User: The target is a bacterial STAS/SEC14 domain-containing protein.

Target sequence: MMKEELVRIDKSKNRIYLYLEGFMDVDRARKLHDAYKEAISQCTPGFTVVTFAEDYKPGTPEVQELLRKMAKMAEHAGCRKVARVVGKTPLGGMQINRIVKSQATYPSRHFATAEEADAYLDSGEDE

Starting nanobody, numbered sequentially: QVQLVESGGGLVQPGRSLRLSCAASGYISSLYIMAWYRQAPGKQRELVASIFNPDFIDYADSVKGRFTISRDNGKNTVYLQMNSLKPEDTAVYYCNVRGLGYWGQGTQVTVSS

Here is the predicted structure of the unmutated complex.
Amino acid sequence: MMKEELVRIDKSKNRIYLYLEGFMDVDRARKLHDAYKEAISQCTPGFTVVTFAEDYKPGTPEVQELLRKMAKMAEHAGCRKVARVVGKTPLGGMQINRIVKSQATYPSRHFATAEEADAYLDSGEDE
Amino acid sequence: QVQLVESGGGLVQPGRSLRLSCAASGYISSLYIMAWYRQAPGKQRELVASIFNPDFIDYADSVKGRFTISRDNGKNTVYLQMNSLKPEDTAVYYCNVRGLGYWGQGTQVTVSS
Repeated sequence: MMKEELVRIDKSKNRIYLYLEGFMDVDRARKLHDAYKEAISQCTPGFTVVTFAEDYKPGTPEVQELLRKMAKMAEHAGCRKVARVVGKTPLGGMQINRIVKSQATYPSRHFATAEEADAYLDSGEDE
Repeated sequence: QVQLVESGGGLVQPGRSLRLSCAASGYISSLYIMAWYRQAPGKQRELVASIFNPDFIDYADSVKGRFTISRDNGKNTVYLQMNSLKPEDTAVYYCNVRGLGYWGQGTQVTVSS
């Protein structure tokens, strides 16, 4: 079975890259959740995450609950901060933030480009 | 904003080769994963191959050993080299950048004797 390309790890940076799609059904969201759990297990506390969410659209309540569980997992595993790539219009990132904000205290910020997100996480700043 | 244009499809005999290209109209960061999908008439669209870099590539089982994906970040282009083509490979082939939600118009590949 071909792997879904939803998650990538850069161990040298202790960083996870999440590739969100627009509308996800529950099965897709469960695969994403499980892939993220596996990726976290390969990182150490203090890891960072880039989330590609330019095309993201909110899903069903069950999909949103899976996103909340993902944020909670990252918090418990010691995630330091998250950068979301939202392109020119931040609506998708705002929806993700709304969905997950009660589940985690790590900082998260939105960026137009992947390079800006990576640089923010490389800087060591806690904002 | 970024448009994806597939090319290189055509009608070929079984056993022959084609090379597909997907050119982006603007910059695509090397941090994205790029992929080829295909859709045969009456079937669901399926993932064929994806690439982040040469060390992070996936293929569908049905094309392993016959197809090769590659990317040239300097040209904002991804390629699919398709060798030993079979009638079962007949489909419209689309490229996609994971997370951006844009698809090209596709390029038809027809493998027929």

Advisor: All structures and outcomes here come from prediction, with no binding measured.

User: What does G99H in CDR3 do in the first trial?

Advisor: Predicted binding is reduced. The binder's Gly99 only grazes the target's Leu20, Glu54 and Asp55, and with histidine the complex has no reliable pose. Such light contacts leave the cause unclear.

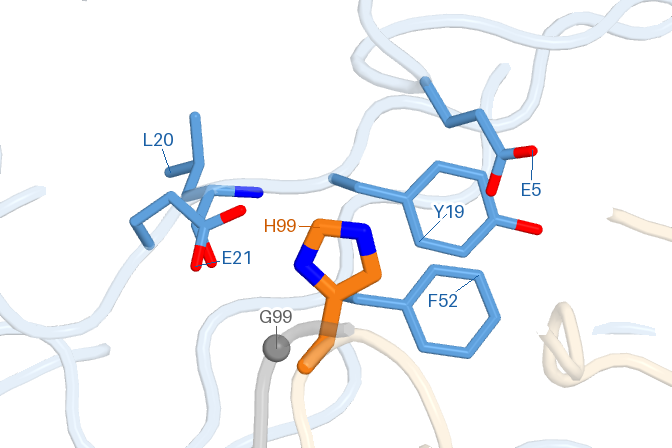
G99H near target Tyr19, Leu20 and Glu21, with the old side chain gray, the new one orange and target residues blue. The close-ups each come from a single predicted structure, whose polar contacts are dashed; the discussion ignores those that don't recur across predictions.

User: What about Y59K in CDR2 with G99F?

Advisor: The pair is predicted to be deleterious. Binder Tyr59 only brushes target Met2, and Gly99 also makes little contact. The variant cannot be placed confidently, and neither substitution can be singled out.

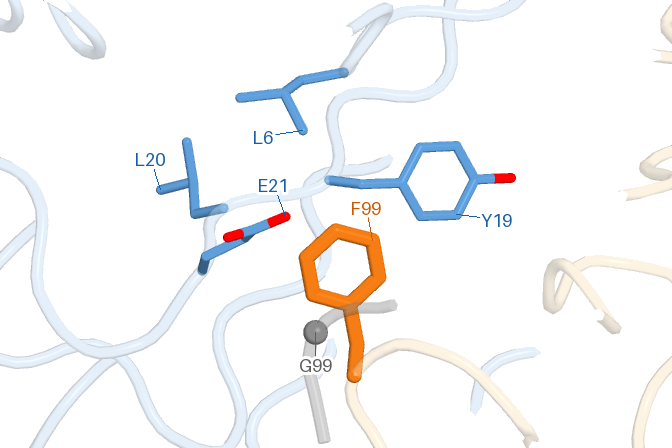
G99F near target Leu6, Tyr19, Leu20 and Glu21.

User: And L100T in CDR3?

Advisor: The modelled interaction gets weaker. Binder Leu100 rests against target Glu54, while the threonine variant has no dependable pose. The shorter side chain may not reach far enough.

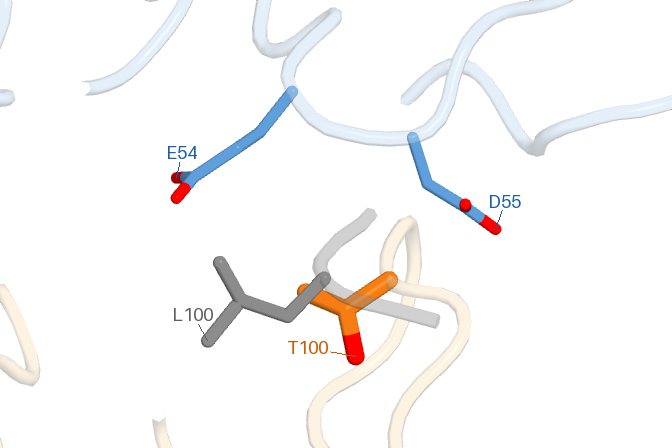
L100T overlaid on the parent's pose, near target Glu54 and Asp55.

User: How do F52W and F56Q in CDR2 fare together?

Advisor: Predicted binding is greatly improved. Binder Phe52 lies against target Arg8; tryptophan keeps that contact, extends to Ile9 and Tyr17, and hydrogen-bonds to Tyr19. At binder position 56, glutamine trades packing against target Glu5 and Arg8 for a hydrogen bond to the Ile9 backbone. Binder Asp61 loses its bond to the target's Met1 backbone.

Broader ring contact and new hydrogen bonds to the target's strands probably outweigh the losses, though the credit cannot be divided. Both substitutions enter the parent sequence.

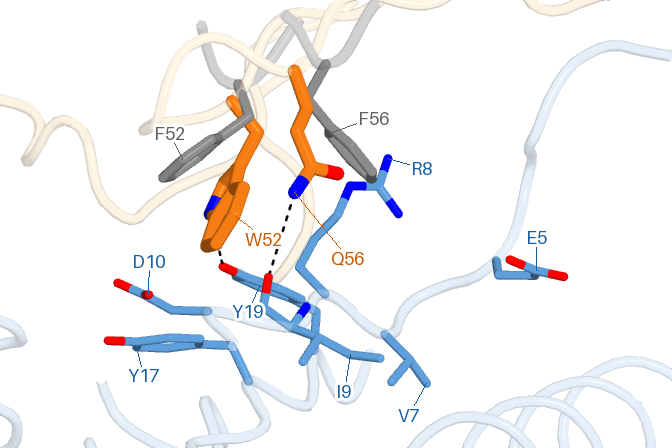
F52W and F56Q near target Arg8, Ile9, Tyr17 and Tyr19.

User: What happens with S29T in CDR1 plus G99N?

Advisor: The modelled interaction gets much weaker, with no trustworthy pose. In the parent sequence, Ser29 hydrogen-bonds to Glu115 on a target helix, while Gly99 skims target Tyr19 and Glu54. Disturbing the serine's bond could explain it, but this trial cannot separate the two changes.

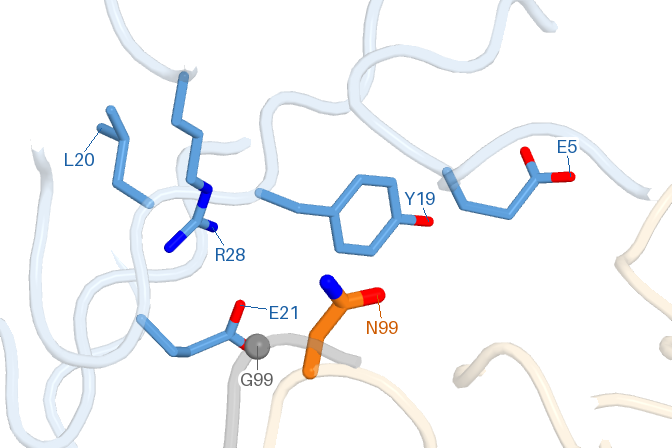
G99N near target Tyr19, Leu20 and Glu21.

User: And D58N in CDR2?

Advisor: It is predicted to be neutral. Binder Asp58 sits against target Met2 and Lys3, and asparagine keeps only the Met2 contact. The negative charge appears dispensable, and the parent sequence stays as it is.

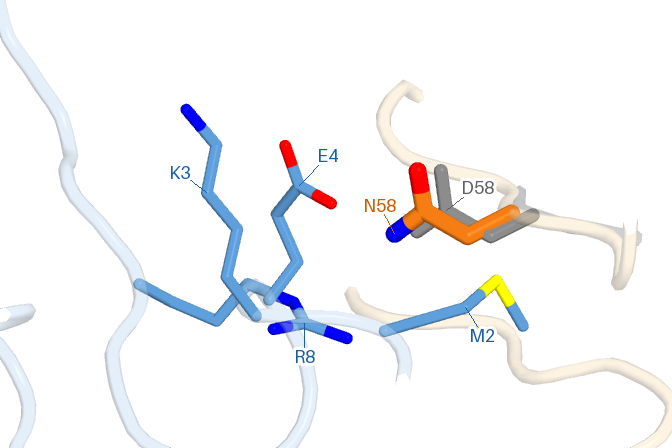
D58N near target Met2 and Lys3.

User: What about S50A in CDR2 with G101Y in CDR3?

Advisor: Predicted binding is reduced. Binder Ser50 lightly touches target Met2 and Arg8, and alanine retains only the touch on Arg8. Binder Gly101 has no consistent contact, whereas tyrosine leans on target Glu21. These contacts do not explain the decline.

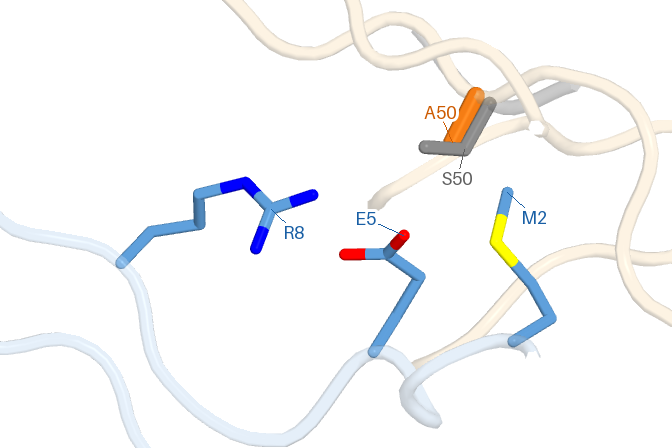
S50A near target Met2, Glu5 and Arg8.

User: How about S29Y and Y32L in CDR1?

Advisor: Together they are predicted to be strongly deleterious, leaving the pose uncertain. Binder Ser29 bonds to target Glu115, and binder Tyr32 nestles against target Phe52 and Ala114 while hydrogen-bonding to Glu54. Tyrosine may be too bulky at 29, and leucine lacks both ring and hydroxyl at 32, so either could be responsible.

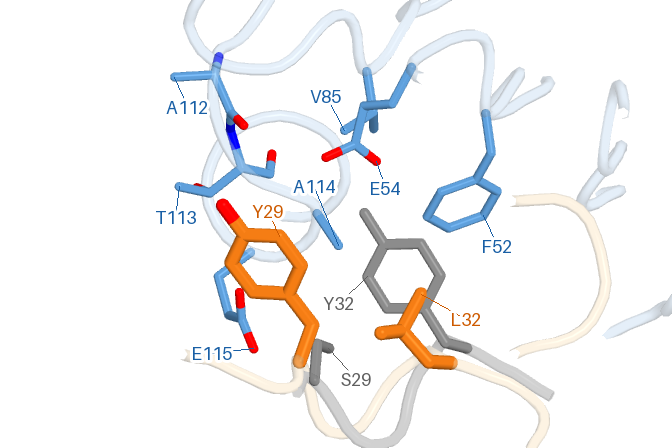
S29Y and Y32L overlaid on the parent's pose, near target Phe52, Glu54, Ala114 and Glu115.

User: What does Y27F in CDR1 do?

Advisor: Predicted binding is sharply reduced, and no convincing pose remains. Binder Tyr27 both packs against and hydrogen-bonds to target Glu115. Phenylalanine lacks only the hydroxyl, suggesting that this bond to the carboxylate is an important anchor.

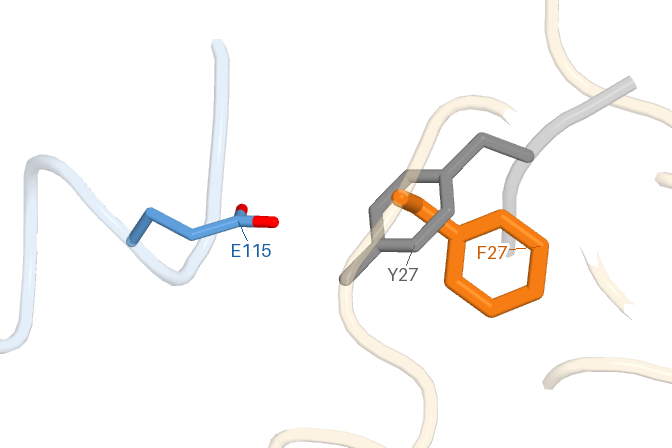
Y27F near target Glu115.

User: And Q56Y?

Advisor: The modelled interaction gets weaker. Like the binder's Gln56, tyrosine hydrogen-bonds to the target's Ile9 backbone, and it adds packing against Arg8. The contacts offer no clear reason for the loss.

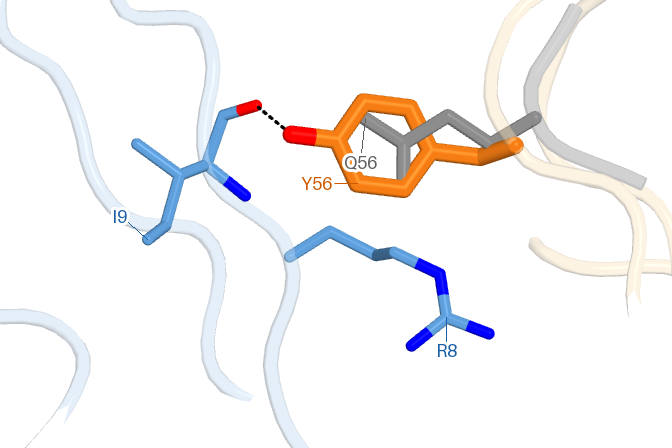
Q56Y near target Arg8 and Ile9.

User: What about L31Y with I33D in CDR1?

Advisor: This pair is predicted to be highly deleterious, and the pose becomes unreliable. Binder Leu31 fits against target Tyr17, Ala114 and Asp118, with its backbone bonded to Tyr19. Binder Ile33 lies on target Arg8 and Tyr19. A larger ring could crowd the first site, and a charge could spoil packing at the second.

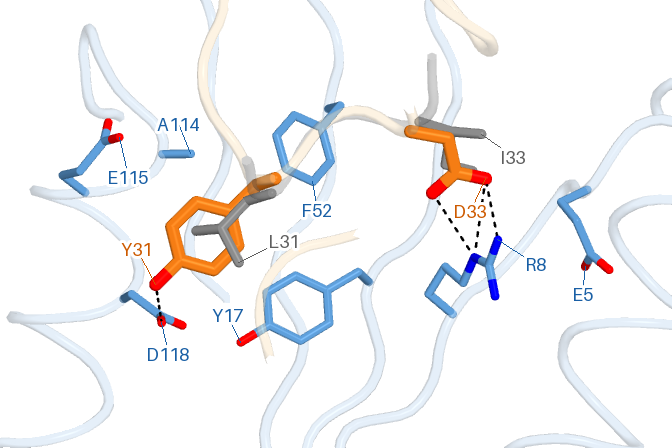
L31Y and I33D near target Arg8, Tyr17, Ala114 and Asp118.

User: What does S29T do alone?

Advisor: Predicted binding is greatly reduced, with no credible pose. Threonine retains a hydroxyl, but its extra methyl may prevent the geometry that binder Ser29 uses to bond to target Glu115. This substitution could by itself account for the earlier result with G99N.

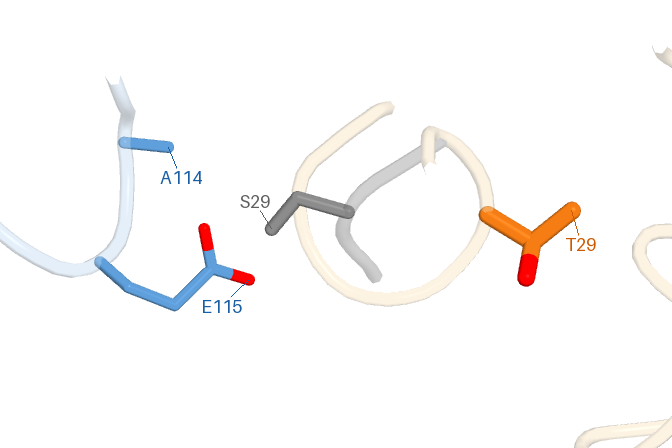
S29T overlaid on the parent's pose, near target Ala114 and Glu115.

User: And L100K?

Advisor: The modelled interaction gets stronger. In the current parent sequence, Leu100 only grazes target Glu54, whereas lysine packs against it and forms a salt bridge. A long, positive side chain seems to suit this acidic loop, and Lys100 is carried forward.

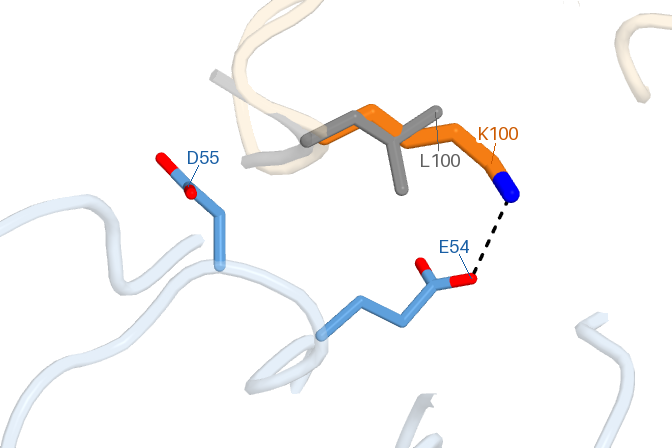
L100K near target Glu54 and Asp55.

User: How does G99H fare alongside G101N?

Advisor: The combination is predicted to be beneficial. Binder Gly99 has a backbone hydrogen bond to target Glu21; histidine instead lies against Tyr19 and hydrogen-bonds to Glu54. Binder Gly101 brushes target Asp55, while asparagine makes no lasting contact.

Binder Arg98 also shifts, giving up its salt bridge with target Glu21 and bonding to the backbones of Lys3 and Glu4. It leaves one positive target neighbor, Arg28, for another, Arg8. Binder Tyr32 loses contact with target Ala114.

G99H alone reduced predicted binding in the starting design, so its effect probably depends on context, perhaps Asn101 or the substitutions adopted since. Both changes join the parent sequence.

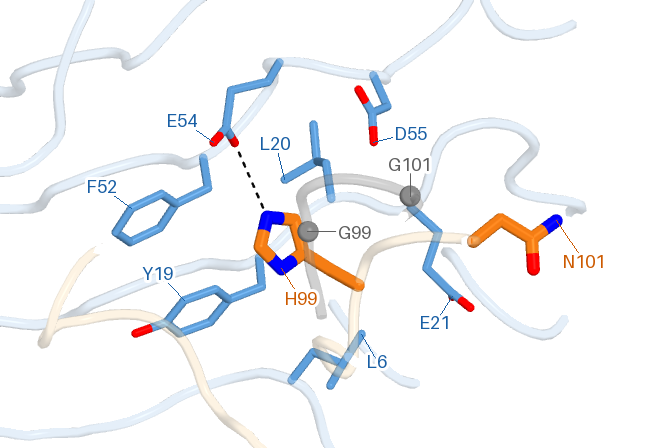
G99H and G101N near target Tyr19, Glu21, Glu54 and Asp55.

User: What about I33D alone?

Advisor: The modelled interaction gets far weaker, without a settled pose. Although target Arg8 is positive, aspartate apparently cannot replace the nonpolar surface that binder Ile33 presents to Arg8 and Tyr19.

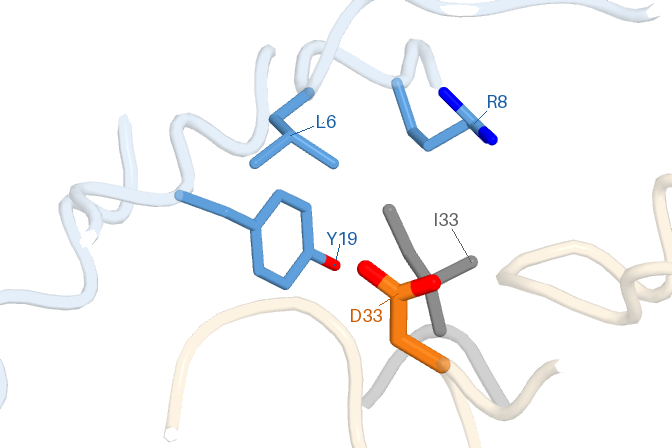
I33D overlaid on the parent's pose, near target Leu6, Arg8 and Tyr19.

User: And L31Y with Y32N?

Advisor: Predicted binding is markedly reduced, and the binder cannot be placed with confidence. Tyrosine may overfill Leu31's space among target Tyr17, Ala114 and Asp118. Asparagine is probably too short to reproduce binder Tyr32's packing against target Phe52 and bond to Glu54. Neither substitution is tested alone.

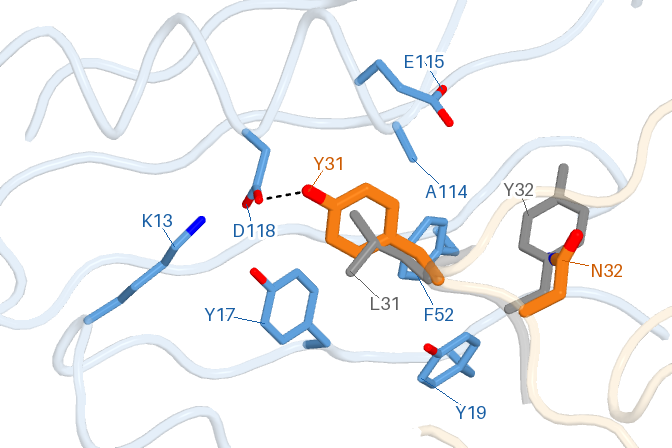
L31Y and Y32N near target Tyr17, Phe52, Ala114 and Asp118.

User: What happens with S29T plus H99M?

Advisor: They are predicted to be strongly deleterious, with no reliable pose. Binder Ser29's bond to target Glu115 is again at stake, and methionine cannot reproduce binder His99's hydrogen bond to target Glu54. Since S29T alone caused a large predicted loss, methionine's own effect is unknown.

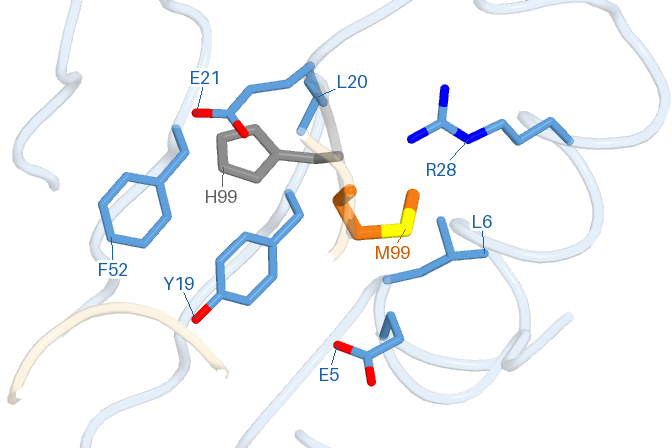
H99M near target Tyr19, Glu21 and Phe52.

User: Which design comes out best overall?

Advisor: The one carrying F52W, F56Q, G99H, L100K and G101N. Its predicted binding is greatly improved over the start, and its interface is modelled confidently.

Final sequence: QVQLVESGGGLVQPGRSLRLSCAASGYISSLYIMAWYRQAPGKQRELVASIWNPDQIDYADSVKGRFTISRDNGKNTVYLQMNSLKPEDTAVYYCNVRHKNYWGQGTQVTVSS

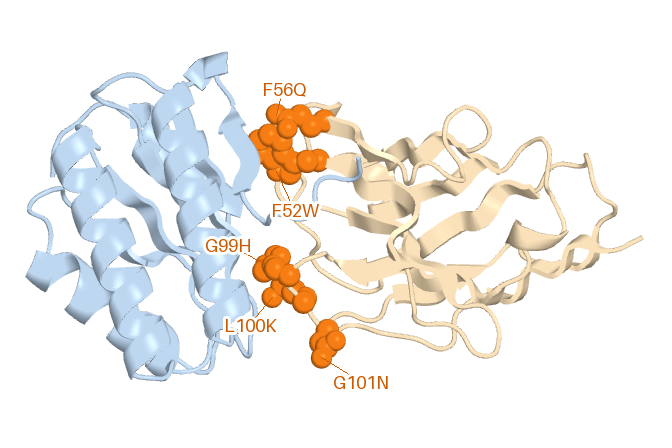
The whole final complex, with the target pale blue, the binder pale orange and side chains that differ from the start as orange spheres.

User: What does this target want from a binder?

Advisor: The predictions favor preserving CDR1. Binder Tyr27 and Ser29 supply hydroxyls to target Glu115, and even conservative replacements fare badly. Ile33 provides nonpolar packing against target Arg8 and Tyr19. Leu31, beside target Tyr17 and Ala114, and Tyr32, against target Phe52 and Glu54, also look worth keeping, though they are changed only in pairs.

Along the target's strands, the predictions favor a large hydrogen-bonding ring at binder position 52 together with glutamine at 56. Binder position 58 accepts either aspartate or asparagine. At the target's acidic loop, they favor binder Lys100, which forms salt bridges with both Glu54 and Asp55 in the final design, and His99 when accompanied by Asn101 in this background.

They argue against removing the hydroxyl at binder position 27, adding bulk at 29, placing an acid at 33, or using tyrosine at 56 or threonine at 100.